The target is N-(5'-phosphoribosyl)anthranilate isomerase from Gammaproteobacteria, an enzyme of tryptophan biosynthesis.

Target sequence: MMPLVKICGLTDRISVMVAVDAGADAIGFVFAESVRRVSAQHAAGISAHVPQRVKKVAVMMHPSNDEWQKVRTSFQPDVLQTDLADFDYLEVPEGIEKWPVMREGAMPAGDALPEIFVYEGRASGSGETVNWQLAAQLAKRGKMILAGGLSIANVPAAIKQVAPFGVDVSSGVESAPGKKESTRIQAFINAVRAAGSAIEEEKV

The binder is a helical miniprotein of 76 residues.

Starting sequence: MKLTPDTTPAEVREAVNELIRVLQRALGQRVEDARTFLRGYDITAEELKELARYFGDRFGLADDPEFAAMWREYVE

Backbone model:
Amino acid sequence: MMPLVKICGLTDRISVMVAVDAGADAIGFVFAESVRRVSAQHAAGISAHVPQRVKKVAVMMHPSNDEWQKVRTSFQPDVLQTDLADFDYLEVPEGIEKWPVMREGAMPAGDALPEIFVYEGRASGSGETVNWQLAAQLAKRGKMILAGGLSIANVPAAIKQVAPFGVDVSSGVESAPGKKESTRIQAFINAVRAAGSAIEEEKV
Amino acid sequence: MKLTPDTTPAEVREAVNELIRVLQRALGQRVEDARTFLRGYDITAEELKELARYFGDRFGLADDPEFAAMWREYVE
């Protein structure tokens, strides 16, 4: 199966258009403290003409329910991405998909994994990769969107070794923190598609 | 037309329509997302120039006669 490609931390309409044109399956907007933080109103404006096939993801970190409801009503995302435990208290309508974040080194005991989850390192935005051997084991147990430290150079190996349901990139397609670069977005998506095609051909 | 910061919104809309026409001829249905974005926003002349460059590179249109003629007008 071809991995889902998410481009995260978008802040301007040109980068949104480029991500969509280049073939992103999901685009992410950050509402938590970050160099990539946007307001819900700004995210709504720059994503107003995104086709329905592309998921609009609200990325939050430990929001209050009030903060989430304000983002939900103003931005109207397709997906809420936030830490797994946050879903215990957040009111998420049935039409909005939940992408819990699970962090390396802080996994819950036991346990059933969410059907779909984002897997990343201890510190969001650090640029460090997770342990791919462990990630590969977890990816067999659920639909993992692998995040953290991915780049054009390393994403083919990550896909081959981890076999994730999807991949997520932010700083790896930027020319500077918070500034997306159109050619890097295109190259990243192309690298993912090429890696996915190579794996499918091996299975034939 | 030449695209500068002084290009009026009406002139930019005219240039947007020309870019869409050129892309639709060259790309067919692959233009749909670009068309939606280009018509959905009041983009600036500089943004239009950036997007035209992006599409030219993305789809290899440097040698397409209509695209090349349009691009020369944008920068000359």

The site on the target centers on a helix that displays nonpolar I14, M17, V18 and V20 between two charged residues, R13 and D21. On one side lie target I46 and a loop carrying A48, H49, V50, P51 and R53. On the other lies a helix with target S182 and Q186. The binder faces this surface with its second and third helices and the loop that joins them.

Nothing here is measured: all structures and outcomes are computed predictions. Each step compares a variant with the best design so far, called the baseline.

## Step 1: F37Y+Y41F+R58M

What happens when the binder gains a hydroxyl in helix 2, loses one in the loop and gives up a charge in helix 3?

Result: F37Y+Y41F+R58M is predicted to bind far more weakly. In the baseline, binder F37 rests on target V16 and M17, binder Y41 hydrogen bonds to the target backbone at G45, I46 and A48, and binder R58 forms a salt bridge with target D21. Phenylalanine lacks tyrosine's hydroxyl, and methionine cannot form a salt bridge. The variant has no reliable modelled placement, however, so its contacts are unknown and no single substitution can be blamed. The starting design remains the baseline.

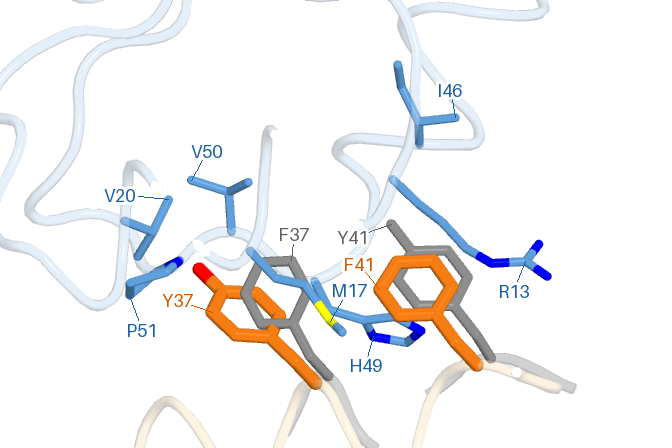
Y41F and F37Y near target R13, M17, I46 and H49, with old side chains in gray, new ones in orange and target residues in blue. Only one of the repeated predictions is pictured each time, with dashes for its possible hydrogen bonds; the description keeps to bonds found in a majority of the models.

## Step 2: I43L+F59H

Do a reshaped loop side chain and a more polar ring in helix 3 matter at the fringe of the interface?

Result: Predicted binding is improved by I43L+F59H. Before and after, binder position 43 only grazes target R13 and position 59 only grazes target D21. Elsewhere, binder Y54 loses its contact with target M17. Histidine may be a better neighbor for an aspartate than phenylalanine is, but the contacts do not explain the gain. Both substitutions enter the baseline.

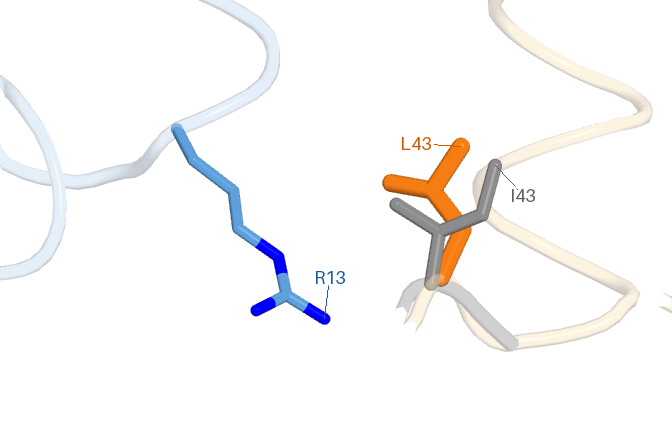
I43L beside target R13.

## Step 3: F37M

How does a flexible nonpolar chain compare with an aromatic ring in helix 2?

Result: F37M is predicted to bind more tightly. In the current baseline, the ring lies against target M17, V20, H49 and V50, whereas the methionine lies against M17, V20 and P51. Nearby, binder D33 now touches target P51, and binder Y41 gains contact with target M17 and a hydrogen bond to the backbone of target H49. A slimmer side chain plausibly covers this nonpolar patch while letting its neighbors settle closer. M37 is carried forward.

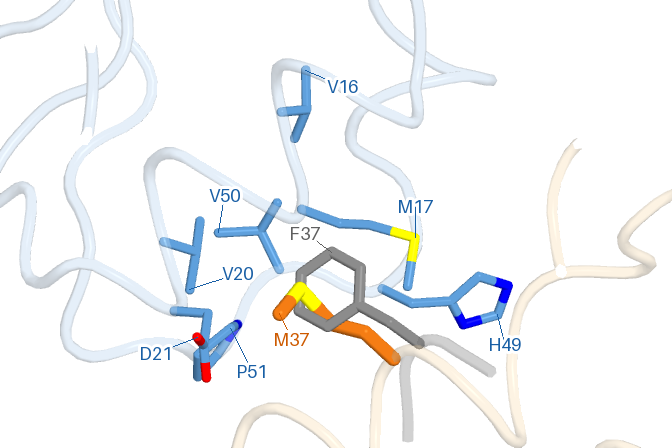
F37M among target M17, V20, H49, V50 and P51.

## Step 4: L27P

What does a proline do in helix 1, away from the binding face?

Result: L27P is expected to hurt. Neither residue makes lasting contact with the target. The variant even adds contacts elsewhere, from binder L43 and E47 to target R13 and from binder H59 to target D21, so the interface does not account for the loss. Proline lacks the backbone NH that a helix uses for hydrogen bonding, and it may unsettle the binder's own fold. The baseline keeps L27.

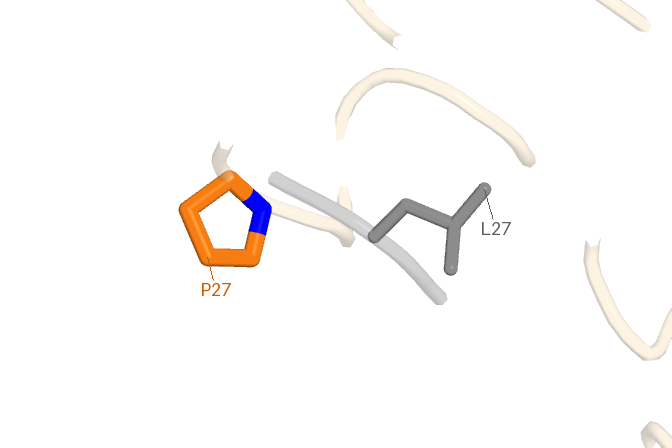
L27P, with the old binder laid onto the new pose and no target residue near enough to draw.

## Step 5: D33T+M37F+Y41L

What if helix 2 drops an acid and regains its phenylalanine, while the loop tyrosine becomes leucine?

Result: With D33T+M37F+Y41L, predicted binding is greatly reduced. Binder D33 forms a salt bridge with target R53, whereas threonine merely brushes target D21. Binder Y41 touches target R13, M17, I46 and H49 and bonds to the backbone of the last two, but leucine retains only M17. Position 37 trades target P51 for D21, and binder L38 comes away from target M17. Undoing step 3 probably contributes, though the three effects cannot be separated. None is kept.

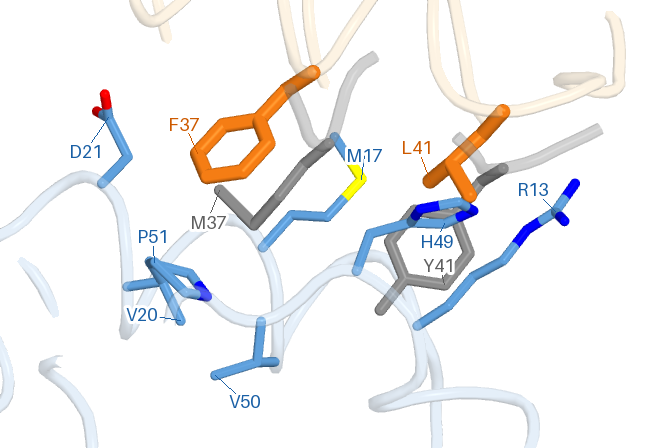
Y41L and M37F with target R13, M17, V20, D21 and H49.

## Step 6: D33S+Y41F

How does the binder fare with a small alcohol at position 33 and a plain aromatic ring at position 41?

Result: D33S+Y41F is predicted to bind more weakly. Phenylalanine touches the same target residues as tyrosine, but the hydrogen bonds to the backbone of target I46 and H49 disappear. Serine still meets target P51 and R53, with a hydrogen bond in place of the salt bridge. Since packing survives, the cost probably lies in the polar interactions at one or both positions. The baseline stands.

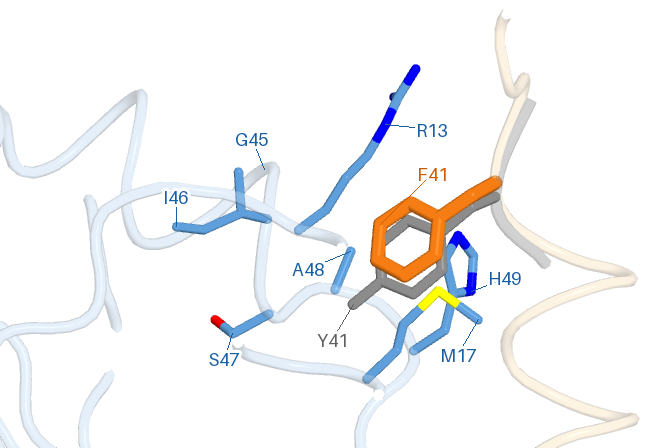
Y41F against target R13, M17, I46, A48 and H49.

## Step 7: A34Y+Y54S+F55K

Around target D21, what follows from adding a ring to helix 2 and replacing two in helix 3 with serine and lysine?

Result: Predicted binding is reduced by A34Y+Y54S+F55K. Binder Y34 leans on target D21, which alanine scarcely reaches, and binder K55 adds a salt bridge to the same aspartate. Binder S54 bonds to target Q186 but gives up the tyrosine's contacts with target V18 and D21. Lost nonpolar cover, crowding or the cost of taking lysine out of water could each outweigh the new interactions. The variant is set aside.

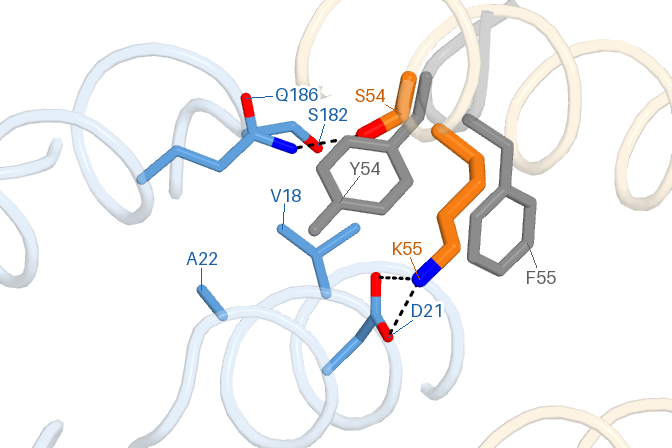
Y54S and F55K near target V18, D21 and Q186.

## Step 8: T44Y+E47V

What is the effect of a bulky ring in the loop together with a valine early in helix 3?

Result: T44Y+E47V is expected to hurt badly. In the baseline, binder T44 hardly reaches target R13, while binder E47 pairs with that arginine's charge and rests on target I14. Valine cannot supply the charge, which is a plausible cause, although the added tyrosine may also interfere. The variant cannot be placed on the target with confidence, so neither idea can be checked against new contacts. The baseline is unchanged.

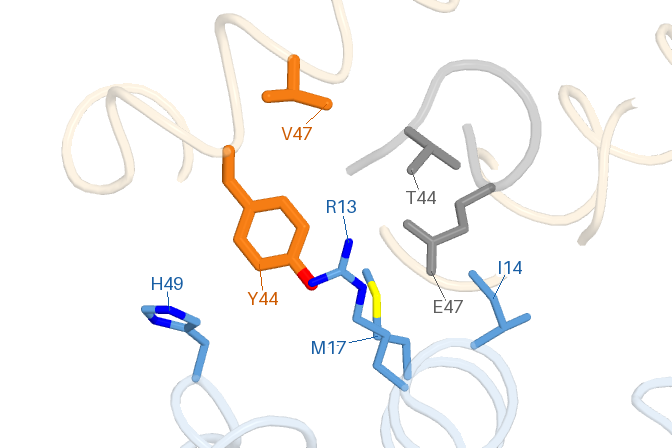
E47V and T44Y laid onto the earlier design's pose, with target R13, I14, M17 and H49.

## Step 9: Y41L+D42N

What happens when two adjacent loop residues become leucine and asparagine?

Result: Y41L+D42N is predicted to bind much more weakly. Leucine only skims the surface where binder Y41 packs and hydrogen bonds. The backbone hydrogen bond between binder position 42 and target R13 is lost as well. This is the second large loss involving Y41L, which suggests that a shorter nonpolar side chain is a poor stand-in for tyrosine, though neither step tests it alone. Both substitutions are dropped.

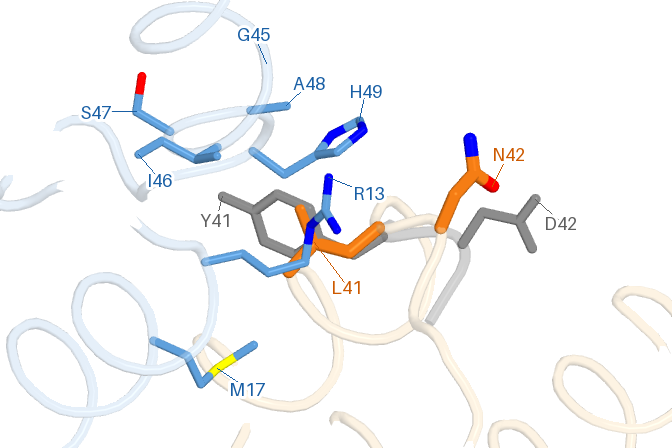
Y41L and D42N beside target R13, M17, G45, A48 and H49.

## Step 10: R58K

Does it matter which positively charged residue sits at position 58 in helix 3?

Result: Predicted binding is essentially unchanged by R58K. Lysine preserves the salt bridge with target D21, the hydrogen bond to its backbone and the packing against target Q186. The arginine's hydrogen bond to Q186 goes, while binder Y54 gains one to that residue. The two long cations appear to serve about equally well. R58 stays in the baseline.

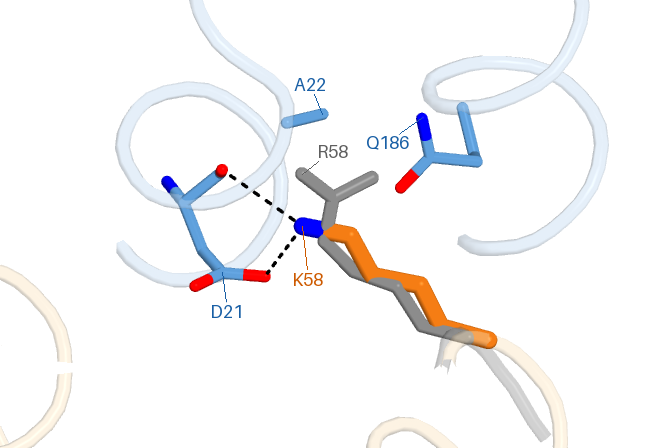
R58K with target D21, A22 and Q186.

## Step 11: M37Q+G40M+R58Q

What comes of placing a glutamine in each contacting helix and a methionine at the end of helix 2?

Result: M37Q+G40M+R58Q sharply reduces predicted binding. Binder Q37 touches target M17 and H49 but lacks methionine's contacts with target V20 and P51, perhaps because an amide suits that nonpolar patch poorly. Binder M40 lies against target H49 without the backbone hydrogen bond that glycine makes. Binder Q58 keeps target Q186 but lets go of D21. Any of these changes could contribute, and none is carried forward.

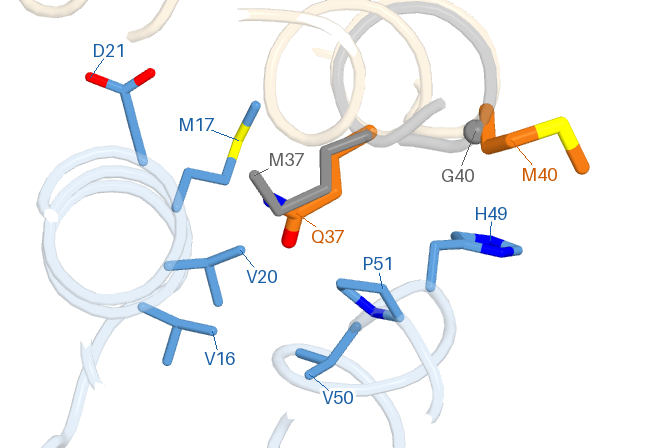
M37Q and G40M near target M17, V20, H49 and P51.

## Step 12: A34S+E50H+F55L

How does the design respond to a serine in helix 2 combined with a histidine and a leucine in helix 3?

Result: A34S+E50H+F55L is expected to help. Binder S34 touches and hydrogen bonds to target D21, while L55 stands further off that residue than phenylalanine does. Binder H50 keeps the contact with target I14 and adds a hydrogen bond to target S182. Elsewhere, binder H59 bonds to target D21 as binder R58 loses its salt bridge there, and binder L43 and E47 close against target R13.

A carboxylate may prefer hydrogen bond donors to a neighboring phenyl ring, but the credit belongs to the set. All three substitutions join the baseline.

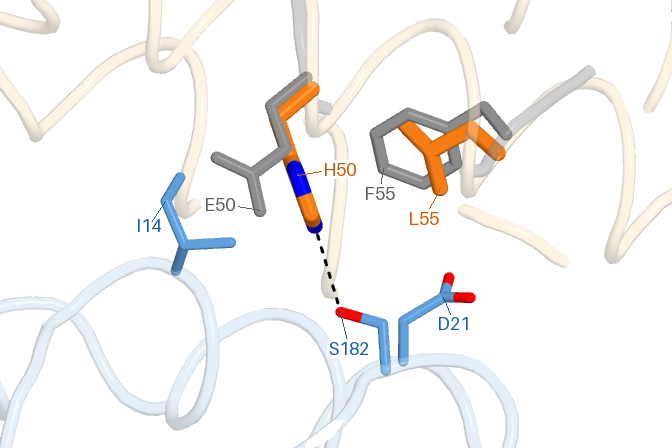
E50H and F55L with target I14, D21 and S182.

## Step 13: Y54V

What happens when the tyrosine in helix 3 shrinks to valine?

Result: Y54V leaves predicted binding about the same. Tyrosine touches target V18, D21 and Q186 and hydrogen bonds to D21, whereas valine touches V18 and S182. Binder R58 regains its salt bridge with target D21 and reaches target A22, while binder Y41 loses its bond to the backbone of target H49. Gains and losses may roughly cancel, and the ring at position 54 appears dispensable here. The baseline retains Y54.

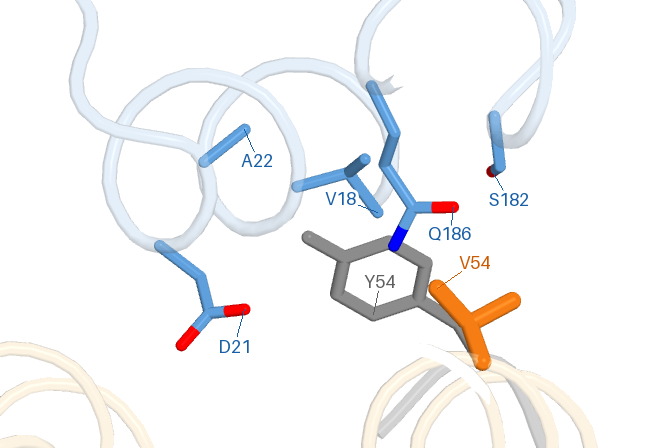
Y54V among target V18, D21, S182 and Q186.

## Step 14: M37V+Y54K

What if valine goes to position 37 instead, and position 54 takes a lysine?

Result: M37V+Y54K is predicted to bind far more weakly. No dependable pose emerges, so only the baseline's contacts offer clues. Valine may be too short to span target M17, V20, H49 and P51 as methionine does, and it favors helices less. Lysine would bring a charge near target V18, where both tyrosine and valine offer nonpolar surface. Either could be responsible, and neither is adopted.

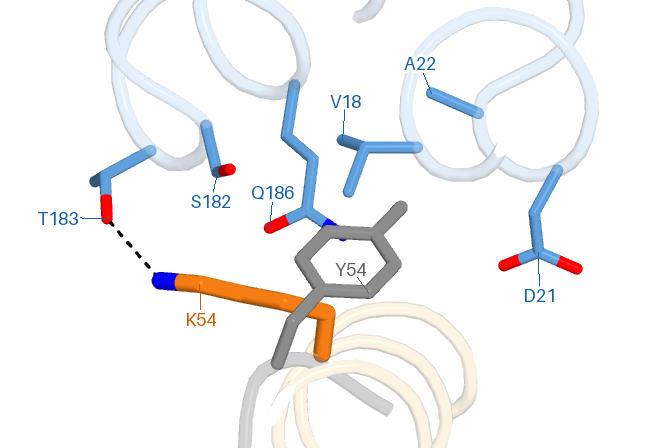
Y54K near target V18, D21, S182 and Q186.

## Step 15: L38F+E47D

How do a larger nonpolar residue in helix 2 and a shorter acid in helix 3 affect the fit?

Result: Predicted binding is strongly reduced by L38F+E47D. Binder F38 meets target M17, as leucine does. Binder D47 still touches target I14 but no longer pairs with target R13, which also loses its backbone hydrogen bond with binder D42. Binder R58 returns to target D21 as binder H59 releases it. Together with step 8, this suggests that position 47 needs reach as well as charge, although the bulk of F38 may also shift the binder. The baseline holds.

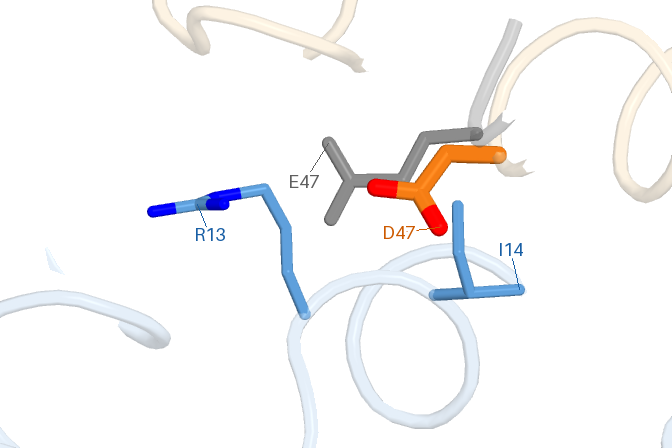
E47D beside target R13 and I14.

## What the predictions favor

The best design is the one from step 12, which carries A34S+F37M+I43L+E50H+F55L+F59H. It has a confidently modelled interface and is predicted to bind far more tightly than the start.

Final sequence: MKLTPDTTPAEVREAVNELIRVLQRALGQRVEDSRTMLRGYDLTAEELKHLARYLGDRHGLADDPEFAAMWREYVE

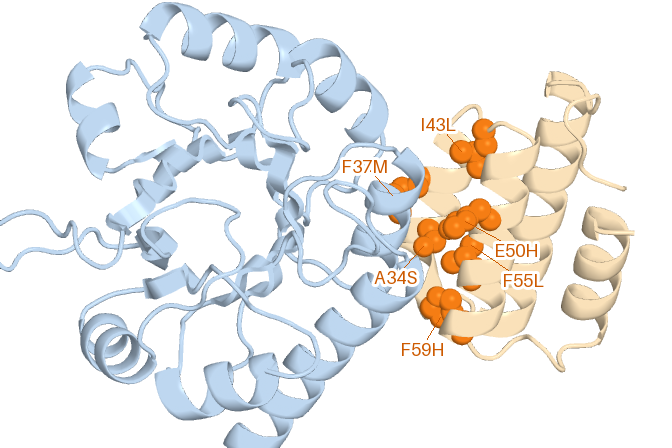
The whole final complex, with the target in pale blue, the binder in pale orange and side chains that differ from the start as orange spheres.

At the center of the site, the predictions favor nonpolar cover for target I14, M17 and V20, supplied by binder M37, L38 and L51. Methionine over phenylalanine at position 37 is the one gain traced to a single substitution. In the binder's loop they favor tyrosine at 41, whose ring packs while its hydroxyl can reach the target backbone, flanked by G40 and D42 with their backbone hydrogen bonds. They also favor acids opposite the target's arginines: binder D33 for R53, and the longer E47 for R13. Every variant altering one of these five residues fares worse, though always alongside other substitutions.

Toward target D21, S182 and Q186 there is more freedom. The best design offers hydrogen bonding partners at binder S34, H50 and H59, with leucine at 55. Position 54 accepts tyrosine or valine, and position 58 accepts arginine or lysine where tested.

The predictions argue against removing the ring or hydroxyl of binder Y41, shortening or neutralizing E47, and placing a polar or short branched residue at 37. They also disfavor proline within the binder's first helix, even at a position with no steady contact with the target.